# Tuning an antibody Fv against a Burkholderiales ferredoxin

The target was a ferredoxin from Burkholderiales, one of a family of small iron-sulfur proteins that carry electrons. Its binding site consisted mostly of strands and loops, with charged side chains beside a small hydrophobic patch.

Target sequence: MNPAGHEVEVRPQGWRFDARPGESLLRAAARAGIRLPSSCRNGTCRTCLCRLVAGEVAYLVEWPGVSADEKAQGWILPCVAQALAPVAIEAPQATPLPPKPPPSTLLTGARRA

Starting Fv: VH: QVQLQESGPGLVKPSETLSLTCTVSGFSLSKNSSHWVRQAPGKGLEWLGVIYYNEKTKYNTPFTSRLTISVDTSKNQFSLKLSSVTAADTAVYYCARSVNIMFDHWGQGTLVTVSS VL: EIVLTQSPDFQSVTPKEKVTITCRASQSVQKLLHWYQQKPDQSPKLLIKHAKTLQSGIPSRFSGSGSGTDFTLTINSLEAEDAATYYCQQSAGSLYTFGQGTKLEIK

Here is the predicted structure of the unmutated complex.
């Protein structure tokens, strides 16, 4: 049985989270308690730009703000990219998100940088 | 230049194991997904399986019990083993790399015939 | 498992004609549908990415459209060299599958 989601590894921190089909890496990270850099969240400002070390992605928008040369060099926009396979990204600026207040279940495994 | 080249025996006896190697250059097996696809004579393309950068595999449903894909990154090679072959496994076997799960480079293909 | 069904299986065509090939997915593949051309005794060649984007070096007479479950490959003003088998392929599922193929031959 093949699982539906794909594991994402954040380097150098060594954090791992699961990304769902059709879900951006930014949103999947946030669901797992990890803040990736973001501003516009629509792929135009390039604040979320990070290096895809390994793996396969597809964009959720038609015109992401990354050039063909940048894509060839491994640059991606996690705010509008979904995982198509296991993925490793270089995101040294990623930080833990604060825990949510009650009645939410406490997030385990999150840490603050 | 991205290049892929299949190699291995062209004739395999029924019930034995089909074994092929793909030698690659111009890209890293530790960064891209590597695939095997086959095509029986006069038939369509059939995706067999993938090995990802982290060496995890996925296999097409009919092959889950018979197919093994492995990688040797130090040799720039990935391999296919298909056990318990029959005449239905006669096909041209292609290796391919993907960029975002689109097969942009293919090997030339190698015909493997399963016959007594 | 996502099944891709192409139509027609085979078509005899005349140069200069417009040719349309369809691919229907058993469930939504978003725009993650790609087209390949395979000439006799050759490896497949990527033509169209993400439903409609031409791969570098592909003539502009090829175009693609669609989203979700219904997709179309169009060849405007067919050339003799376009006689080939065409395949759709999806990358949205957990397994990556091809359509059964559409063979175009010159009349």
């Amino acid at each position: 049985m093949n699982p539906a989601g794909h594991e994402v590894e954040v380097r150098p921190q060594g954090w791992r989270f699961d990304a769902r089909p059709g879900e951006s890496l930014l949103r999947a990270a946030a669901r797992a308690g990890i803040r990736l850099p973001s501003s516009c969240r629509n792929g135009t400002c390039r604040t979320c730009l990070c290096r895809l070390v390994a793996g396969e992605v597809a964009y959720l928008v038609e015109w992401p703000g990354v050039s063909a040369d940048e894509k060839a060099q491994g640059w991606i926009l996690p705010c509008v990219a979904q995982a198509l396979a296991p993925v490793a990204i270089e995101a040294p600026q990623a930080t833990p998100l604060p825990p949510k207040p009650p009645p939410s279940t406490l997030l385990t495994g999150a840490r603050r940088a | 230049q991205v290049q892929l080249q299949e190699s291995g025996p062209g004739l395999v006896k029924p019930s034995e194991t089909l074994s092929l190697t793909c030698t690659v250059s111009g890209f890293s097996l530790s960064k891209n997904s590597s695939h095997w696809v086959r095509q029986a004579p006069g038939k369509g393309l059939e995706w067999l399986g993938v090995i990802y950068y982290n060496e995890k595999t996925k296999y097409n449903t009919p092959f889950t019990s018979r197919l093994t894909i492995s990688v040797d990154t130090s040799k720039n090679q990935f391999s296919l083993k298909l056990s318990s072959v029959t005449a239905a496994d006669t096909a041209v076997y292609y290796c391919a790399r993907s960029v975002n799960i689109m097969f942009d480079h293919w090997g030339q293909g190698t015909l493997v015939t399963v016959s007594s | 498992e996502i099944v891709l069904t192409q139509s027609p299986d085979f078509q005899s065509v005349t140069p200069k004609e417009k040719v349309t090939i369809t691919c229907r997915a058993s469930q939504s593949v978003q725009k993650l549908l790609h087209w390949y051309q395979q000439k006799p005794d050759q490896s497949p060649k990527l033509l169209i990415k993400h439903a409609k984007t031409l791969q570098s070096g592909i003539p502009s007479r090829f175009s693609g459209s669609g989203s979700g479950t219904d997709f179309t490959l169009t060849i405007n003003s067919l050339e003799a060299e376009d006689a080939a088998t065409y395949y759709c392929q999806q990358s949205a599922g957990s397994l990556y599958t091809f359509g059964q193929g559409t063979k175009l031959e010159i009349k």

All structures and binding outcomes here came from a structure prediction model, and none was measured experimentally. HC and LC mark the binder's heavy and light chains, and numbering is sequential along each chain rather than following an antibody scheme.

At the start, CDR-H1 and CDR-H3 hydrogen-bonded to target Glu56, CDR-H2 covered the patch around target Pro86, and the LC reached target Glu62 and Gln82. Each design was compared with the working design, meaning the best one so far.

## 1. HC Ile101 to Trp

Swapping HC Ile101 to Trp gave a much poorer predicted binder. This CDR-H3 isoleucine had rested against target Glu56 and Leu84, whereas the variant could not be placed reliably. The indole was probably too large for that space.

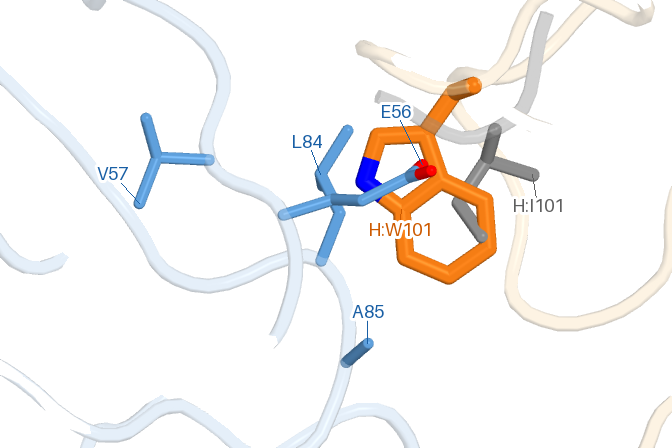
HC Ile101 to Trp, with the old side chain in gray, the new one in orange, and target Glu56, Val57, Leu84 and Ala85 in blue. Throughout, dashed lines are the polar contacts of just the one model drawn; a bond that most other predictions lack is treated as absent in the text.

## 2. HC Asn32 to Tyr

Changing HC Asn32 to Tyr was expected to reduce affinity. The asparagine, in CDR-H1, had only grazed target Glu56, yet tyrosine left the binding mode uncertain. So faint a contact did not explain the loss.

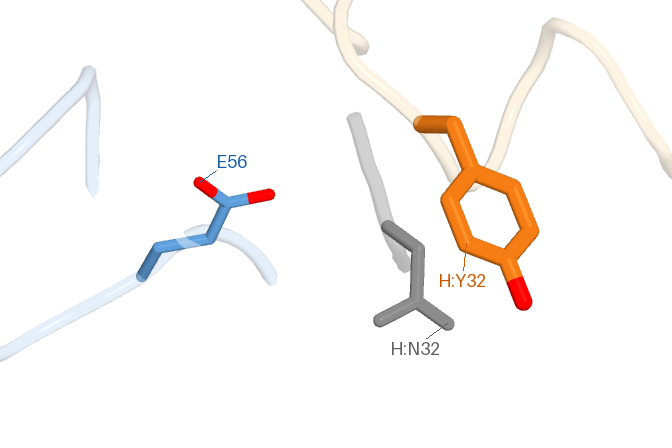
HC Asn32 to Tyr beside target Glu56.

## 3. HC Ser30 to Thr and LC Tyr96 to Arg

Together, HC Ser30 to Thr and LC Tyr96 to Arg made a better predicted binder, which became the working design. In CDR-H1, threonine brushed target Ala54 just as serine had. In CDR-L3, arginine gave up tyrosine's hydrogen bond to the target Leu84 backbone and kept only a light touch.

Elsewhere, HC Val99 gained a backbone hydrogen bond to target Glu56, HC Lys31 settled against target Ala54, and LC Lys31 met target Glu62. Hydrogen bonds were lost from the HC Ser33 backbone to target Glu56, and from HC Lys58 and HC Asn100 to the backbones of target Pro3 and Val57, respectively. The benefit may have come from this rearrangement, but neither swap was tested alone.

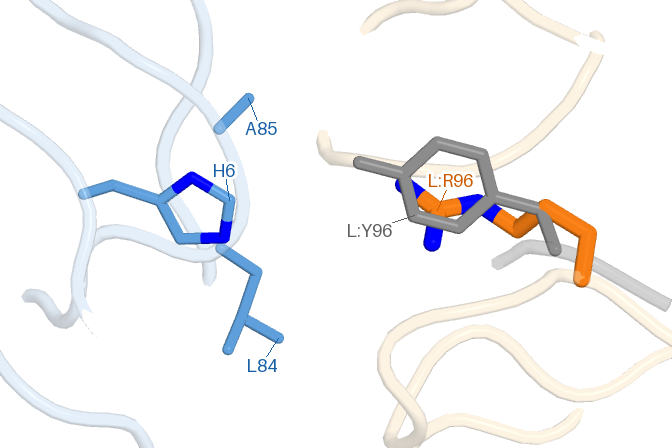
LC Tyr96 to Arg with target His6, Leu84 and Ala85.

## 4. HC Asn100 to Ile and LC Lys52 to Ala

Pairing HC Asn100 to Ile with LC Lys52 to Ala was expected to reduce affinity sharply. The asparagine's backbone had bonded to target Glu56, and the CDR-L2 lysine had formed a salt bridge with target Glu62. No dependable complex emerged. Alanine could not supply that bridge, although either swap may have done the damage.

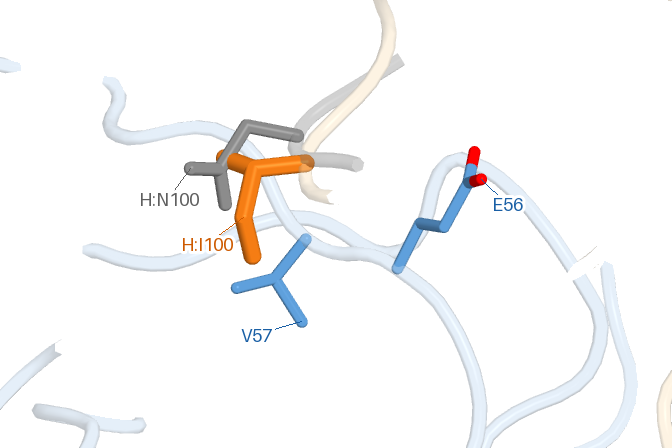
HC Asn100 to Ile near target Glu56 and Val57.

## 5. HC Lys31 to Asn

With HC Lys31 swapped to Asn, the Fv was a far poorer predicted binder. This CDR-H1 lysine had lain against target Ala54 and bonded backbone to backbone with target Gly55. The variant's placement was unclear. Asparagine could in principle keep the backbone bond, so lysine's long aliphatic stem may have been what mattered.

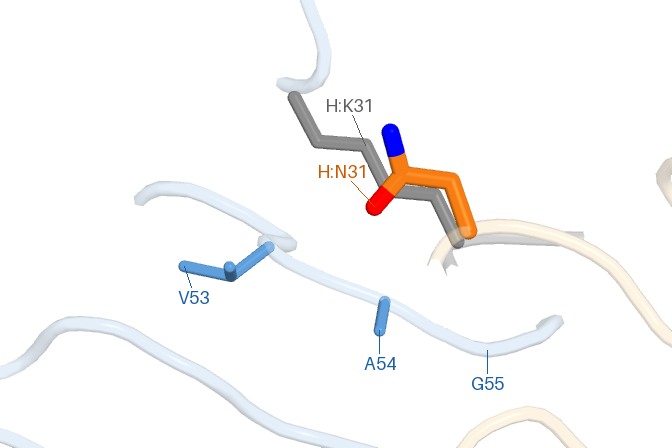
HC Lys31 to Asn alongside target Val53, Ala54 and Gly55.

## 6. HC Val99 to Tyr and HC Asn100 to Val

A much poorer predicted binder resulted from HC Val99 to Tyr plus HC Asn100 to Val. Both CDR-H3 positions had offered backbone hydrogen bonds to target Glu56, and the variant had no convincing fit. A large ring beside a branched residue may have distorted the loop, but their effects could not be separated.

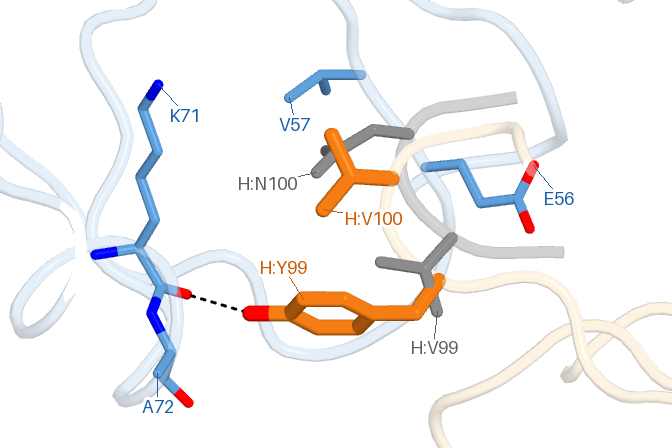
HC Val99 to Tyr and HC Asn100 to Val with target Glu56, Val57, Lys71 and Ala72.

## 7. HC Asn54 to Ile

The swap of HC Asn54 to Ile was expected to reduce affinity greatly. The CDR-H2 asparagine had sat against target Pro86, while isoleucine yielded no trustworthy arrangement. A hydrophobic residue might seem suited to proline, but its branched shape or the loss of the amide possibly unsettled the loop.

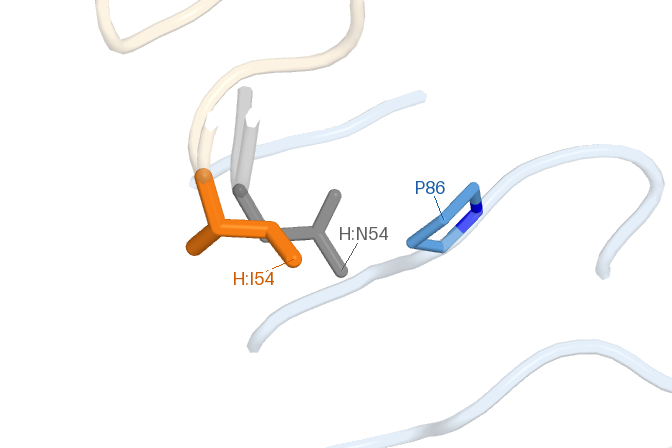
HC Asn54 to Ile, overlaid on the working design's pose beside target Pro86.

## 8. HC Lys31 to Asn and HC Ser33 to Asn

Combining HC Lys31 to Asn with HC Ser33 to Asn produced a far poorer predicted binder. The lysine had contacted target Ala54 and Gly55, and the serine had hydrogen-bonded to target Glu56. The new contacts could not be established. Since the lysine swap was already damaging in design 5, this said little about asparagine at HC position 33.

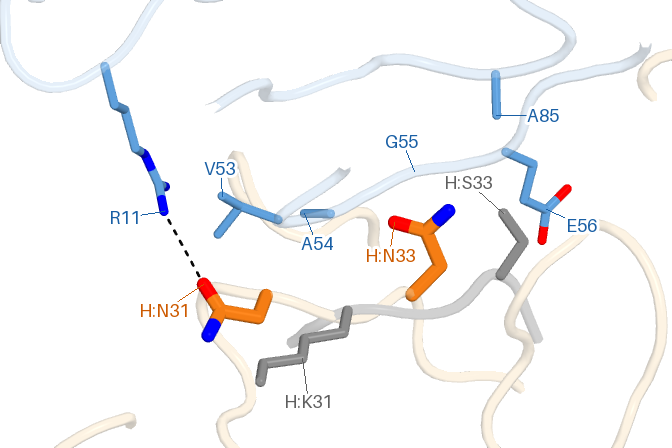
HC Lys31 to Asn and HC Ser33 to Asn near target Ala54, Gly55 and Glu56.

## 9. HC Ser33 to Lys and HC Tyr53 to Trp

A large reduction in affinity was expected from HC Ser33 to Lys with HC Tyr53 to Trp. The serine had bonded to target Glu56, while the tyrosine had spread over target Ala54, Pro86, Val87 and Ala88 and bonded to the Val87 backbone. The variant lacked a clear binding mode. Lysine could complement glutamate's charge, but either enlarged side chain may have crowded the interface.

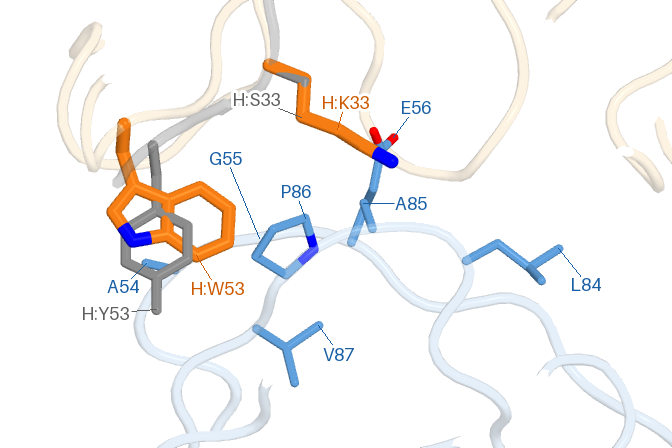
HC Ser33 to Lys and HC Tyr53 to Trp, overlaid on the working design's pose near target Ala54, Glu56, Pro86 and Val87.

## 10. LC Gln30 to Ile

Swapping LC Gln30 to Ile left a much poorer predicted binder. The CDR-L1 glutamine had hydrogen-bonded to target Gln82, and the variant could not be positioned with confidence. Isoleucine's lack of a polar group for that bond was the likely reason.

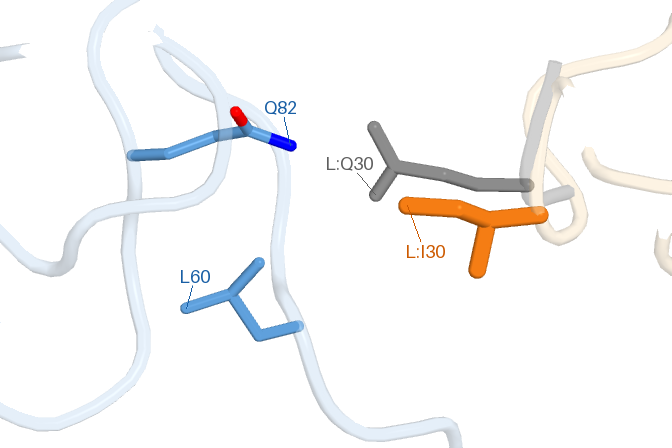
LC Gln30 to Ile with target Leu60 and Gln82.

## 11. HC Ser33 to Glu

Changing HC Ser33 to Glu was expected to reduce affinity steeply. Serine's small hydroxyl had suited target Glu56 as a hydrogen-bond partner, whereas glutamate gave no reliable complex. Placing a longer, negative side chain beside another carboxylate probably caused repulsion.

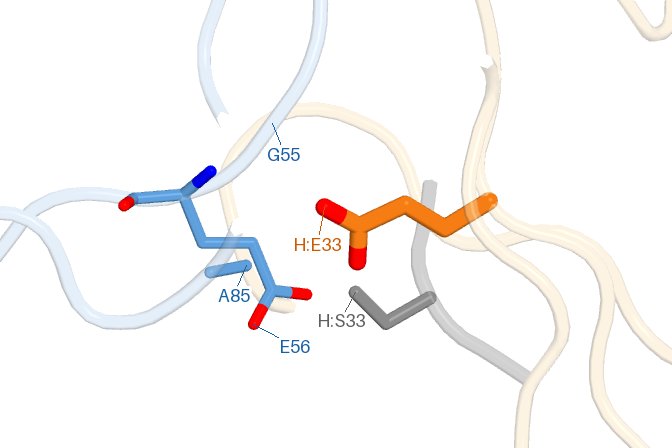
HC Ser33 to Glu beside target Gly55, Glu56 and Ala85.

## 12. HC Ser98 to Glu

The design carrying HC Ser98 to Glu was a far poorer predicted binder. This CDR-H3 serine had also hydrogen-bonded to target Glu56, and the swap left the docking unresolved. Again, a compact donor had given way to a bulkier acid that probably repelled its partner.

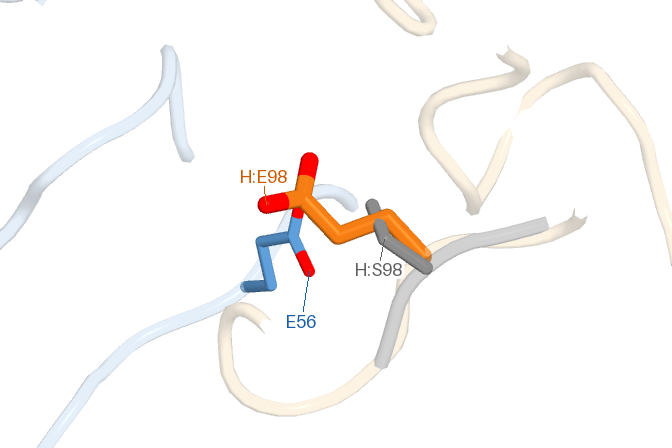
HC Ser98 to Glu, overlaid on the working design's pose next to target Glu56.

## 13. HC Asn100 to Glu

Swapping HC Asn100 to Glu was expected to enhance affinity, and it joined the working design. The backbone hydrogen bond to target Glu56 survived, and the new carboxylate formed a salt bridge with target Lys71. HC Tyr53 also gained contact with target Gly55, while LC Lys31 lost a salt bridge to target Glu62.

This position held target Glu56 through its main chain, which presumably left the side chain free to reach a positive partner.

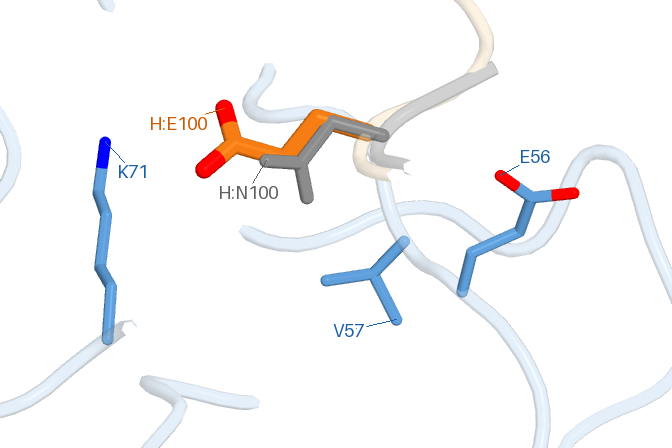
HC Asn100 to Glu with target Glu56, Val57 and Lys71.

## 14. LC Lys31 to Glu

The charge reversal of LC Lys31 to Glu gave a much poorer predicted binder. The CDR-L1 lysine had only skimmed target Tyr59 and Val61, and glutamate made no lasting contact. Although LC Leu32 gained packing against target Leu84, LC Gln30 lost its hydrogen bond to target Gln82 and LC Lys52 lost its salt bridge to target Glu62. Repulsion from that target glutamate may have shifted the LC.

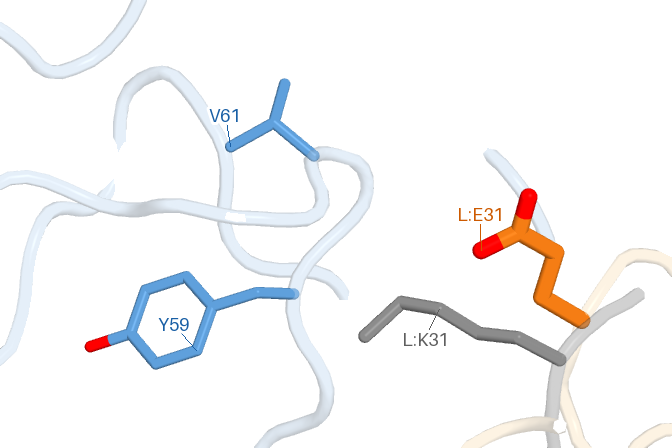
LC Lys31 to Glu near target Tyr59 and Val61.

## 15. HC Ile101 to Gly

Changing HC Ile101 to Gly made a better predicted binder, and the swap was carried forward. Glycine kept the backbone hydrogen bond to target Glu56 but gave up the packing against target Glu56 and Leu84. LC Arg96 now formed a salt bridge with target Glu56, and LC Ser94 met target Ala4. Meanwhile, HC Ser33 lost its bond to target Glu56, and HC Tyr53 its contact with target Gly55.

Removing bulk probably let the arginine reach the carboxylate, a reading consistent with tryptophan's poor showing in design 1.

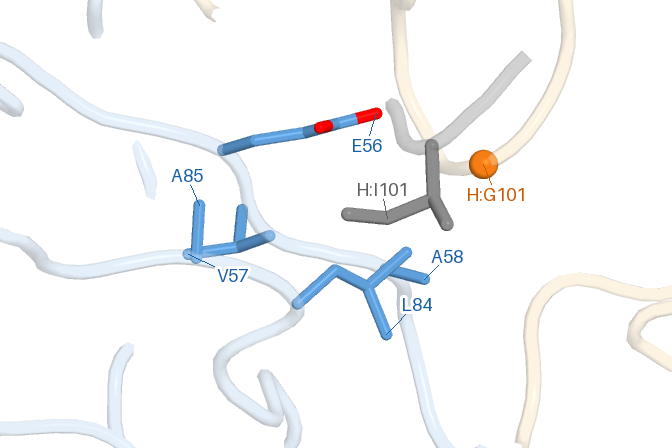
HC Ile101 to Gly among target Glu56, Val57, Ala58, Leu84 and Ala85.

## 16. HC Met102 to Lys

Swapping HC Met102 to Lys left predicted affinity about unchanged, so the working design kept methionine. Neither residue at this CDR-H3 position touched the target consistently, which probably explained the indifference.

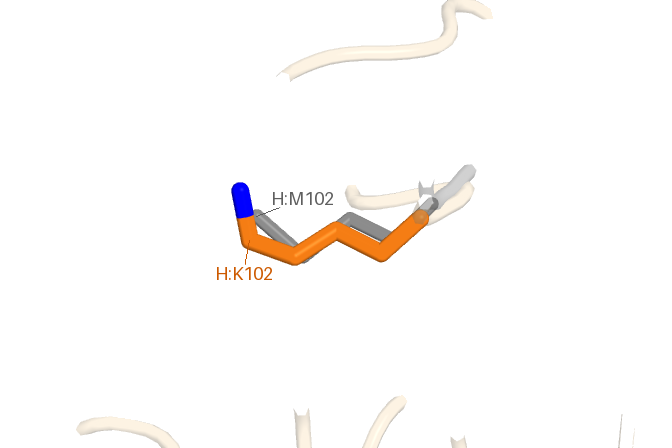
HC Met102 to Lys, with no target residue close enough to draw.

## The best design and what the predictions favored

Best Fv overall: VH: QVQLQESGPGLVKPSETLSLTCTVSGFSLTKNSSHWVRQAPGKGLEWLGVIYYNEKTKYNTPFTSRLTISVDTSKNQFSLKLSSVTAADTAVYYCARSVEGMFDHWGQGTLVTVSS VL: EIVLTQSPDFQSVTPKEKVTITCRASQSVQKLLHWYQQKPDQSPKLLIKHAKTLQSGIPSRFSGSGSGTDFTLTINSLEAEDAATYYCQQSAGSLRTFGQGTKLEIK

It carried HC Ser30 to Thr, HC Asn100 to Glu, HC Ile101 to Gly and LC Tyr96 to Arg. It was a far better predicted binder than the start, with a confidently modelled interface.

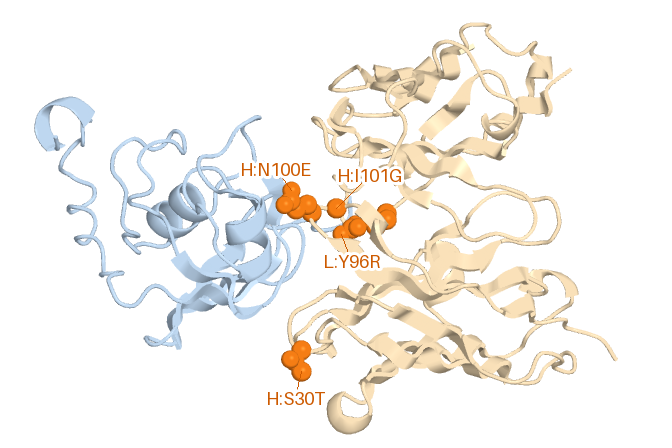
The whole final complex, with the target in pale blue, the binder in pale orange, and side chains differing from the start as orange spheres.

The predictions favored surrounding target Glu56 with hydrogen-bond donors: a small hydroxyl at HC position 98, the backbone of HC positions 99 to 101, and a positive LC Arg96. Glycine suited HC position 101, and an acid at HC position 100 paired with target Lys71.

Around that center, aromatic HC Tyr52 and Tyr53 covered the patch at target Pro86, flanked by polar HC Asn54 and long HC Lys31. The amide of LC Gln30 matched target Gln82, and positive LC Lys52 matched target Glu62.

The single swaps to avoid, by these predictions, were glutamate at HC positions 33 and 98 or LC position 31, large aromatics at HC positions 32 and 101, asparagine at HC position 31, and isoleucine in place of HC Asn54 or LC Gln30.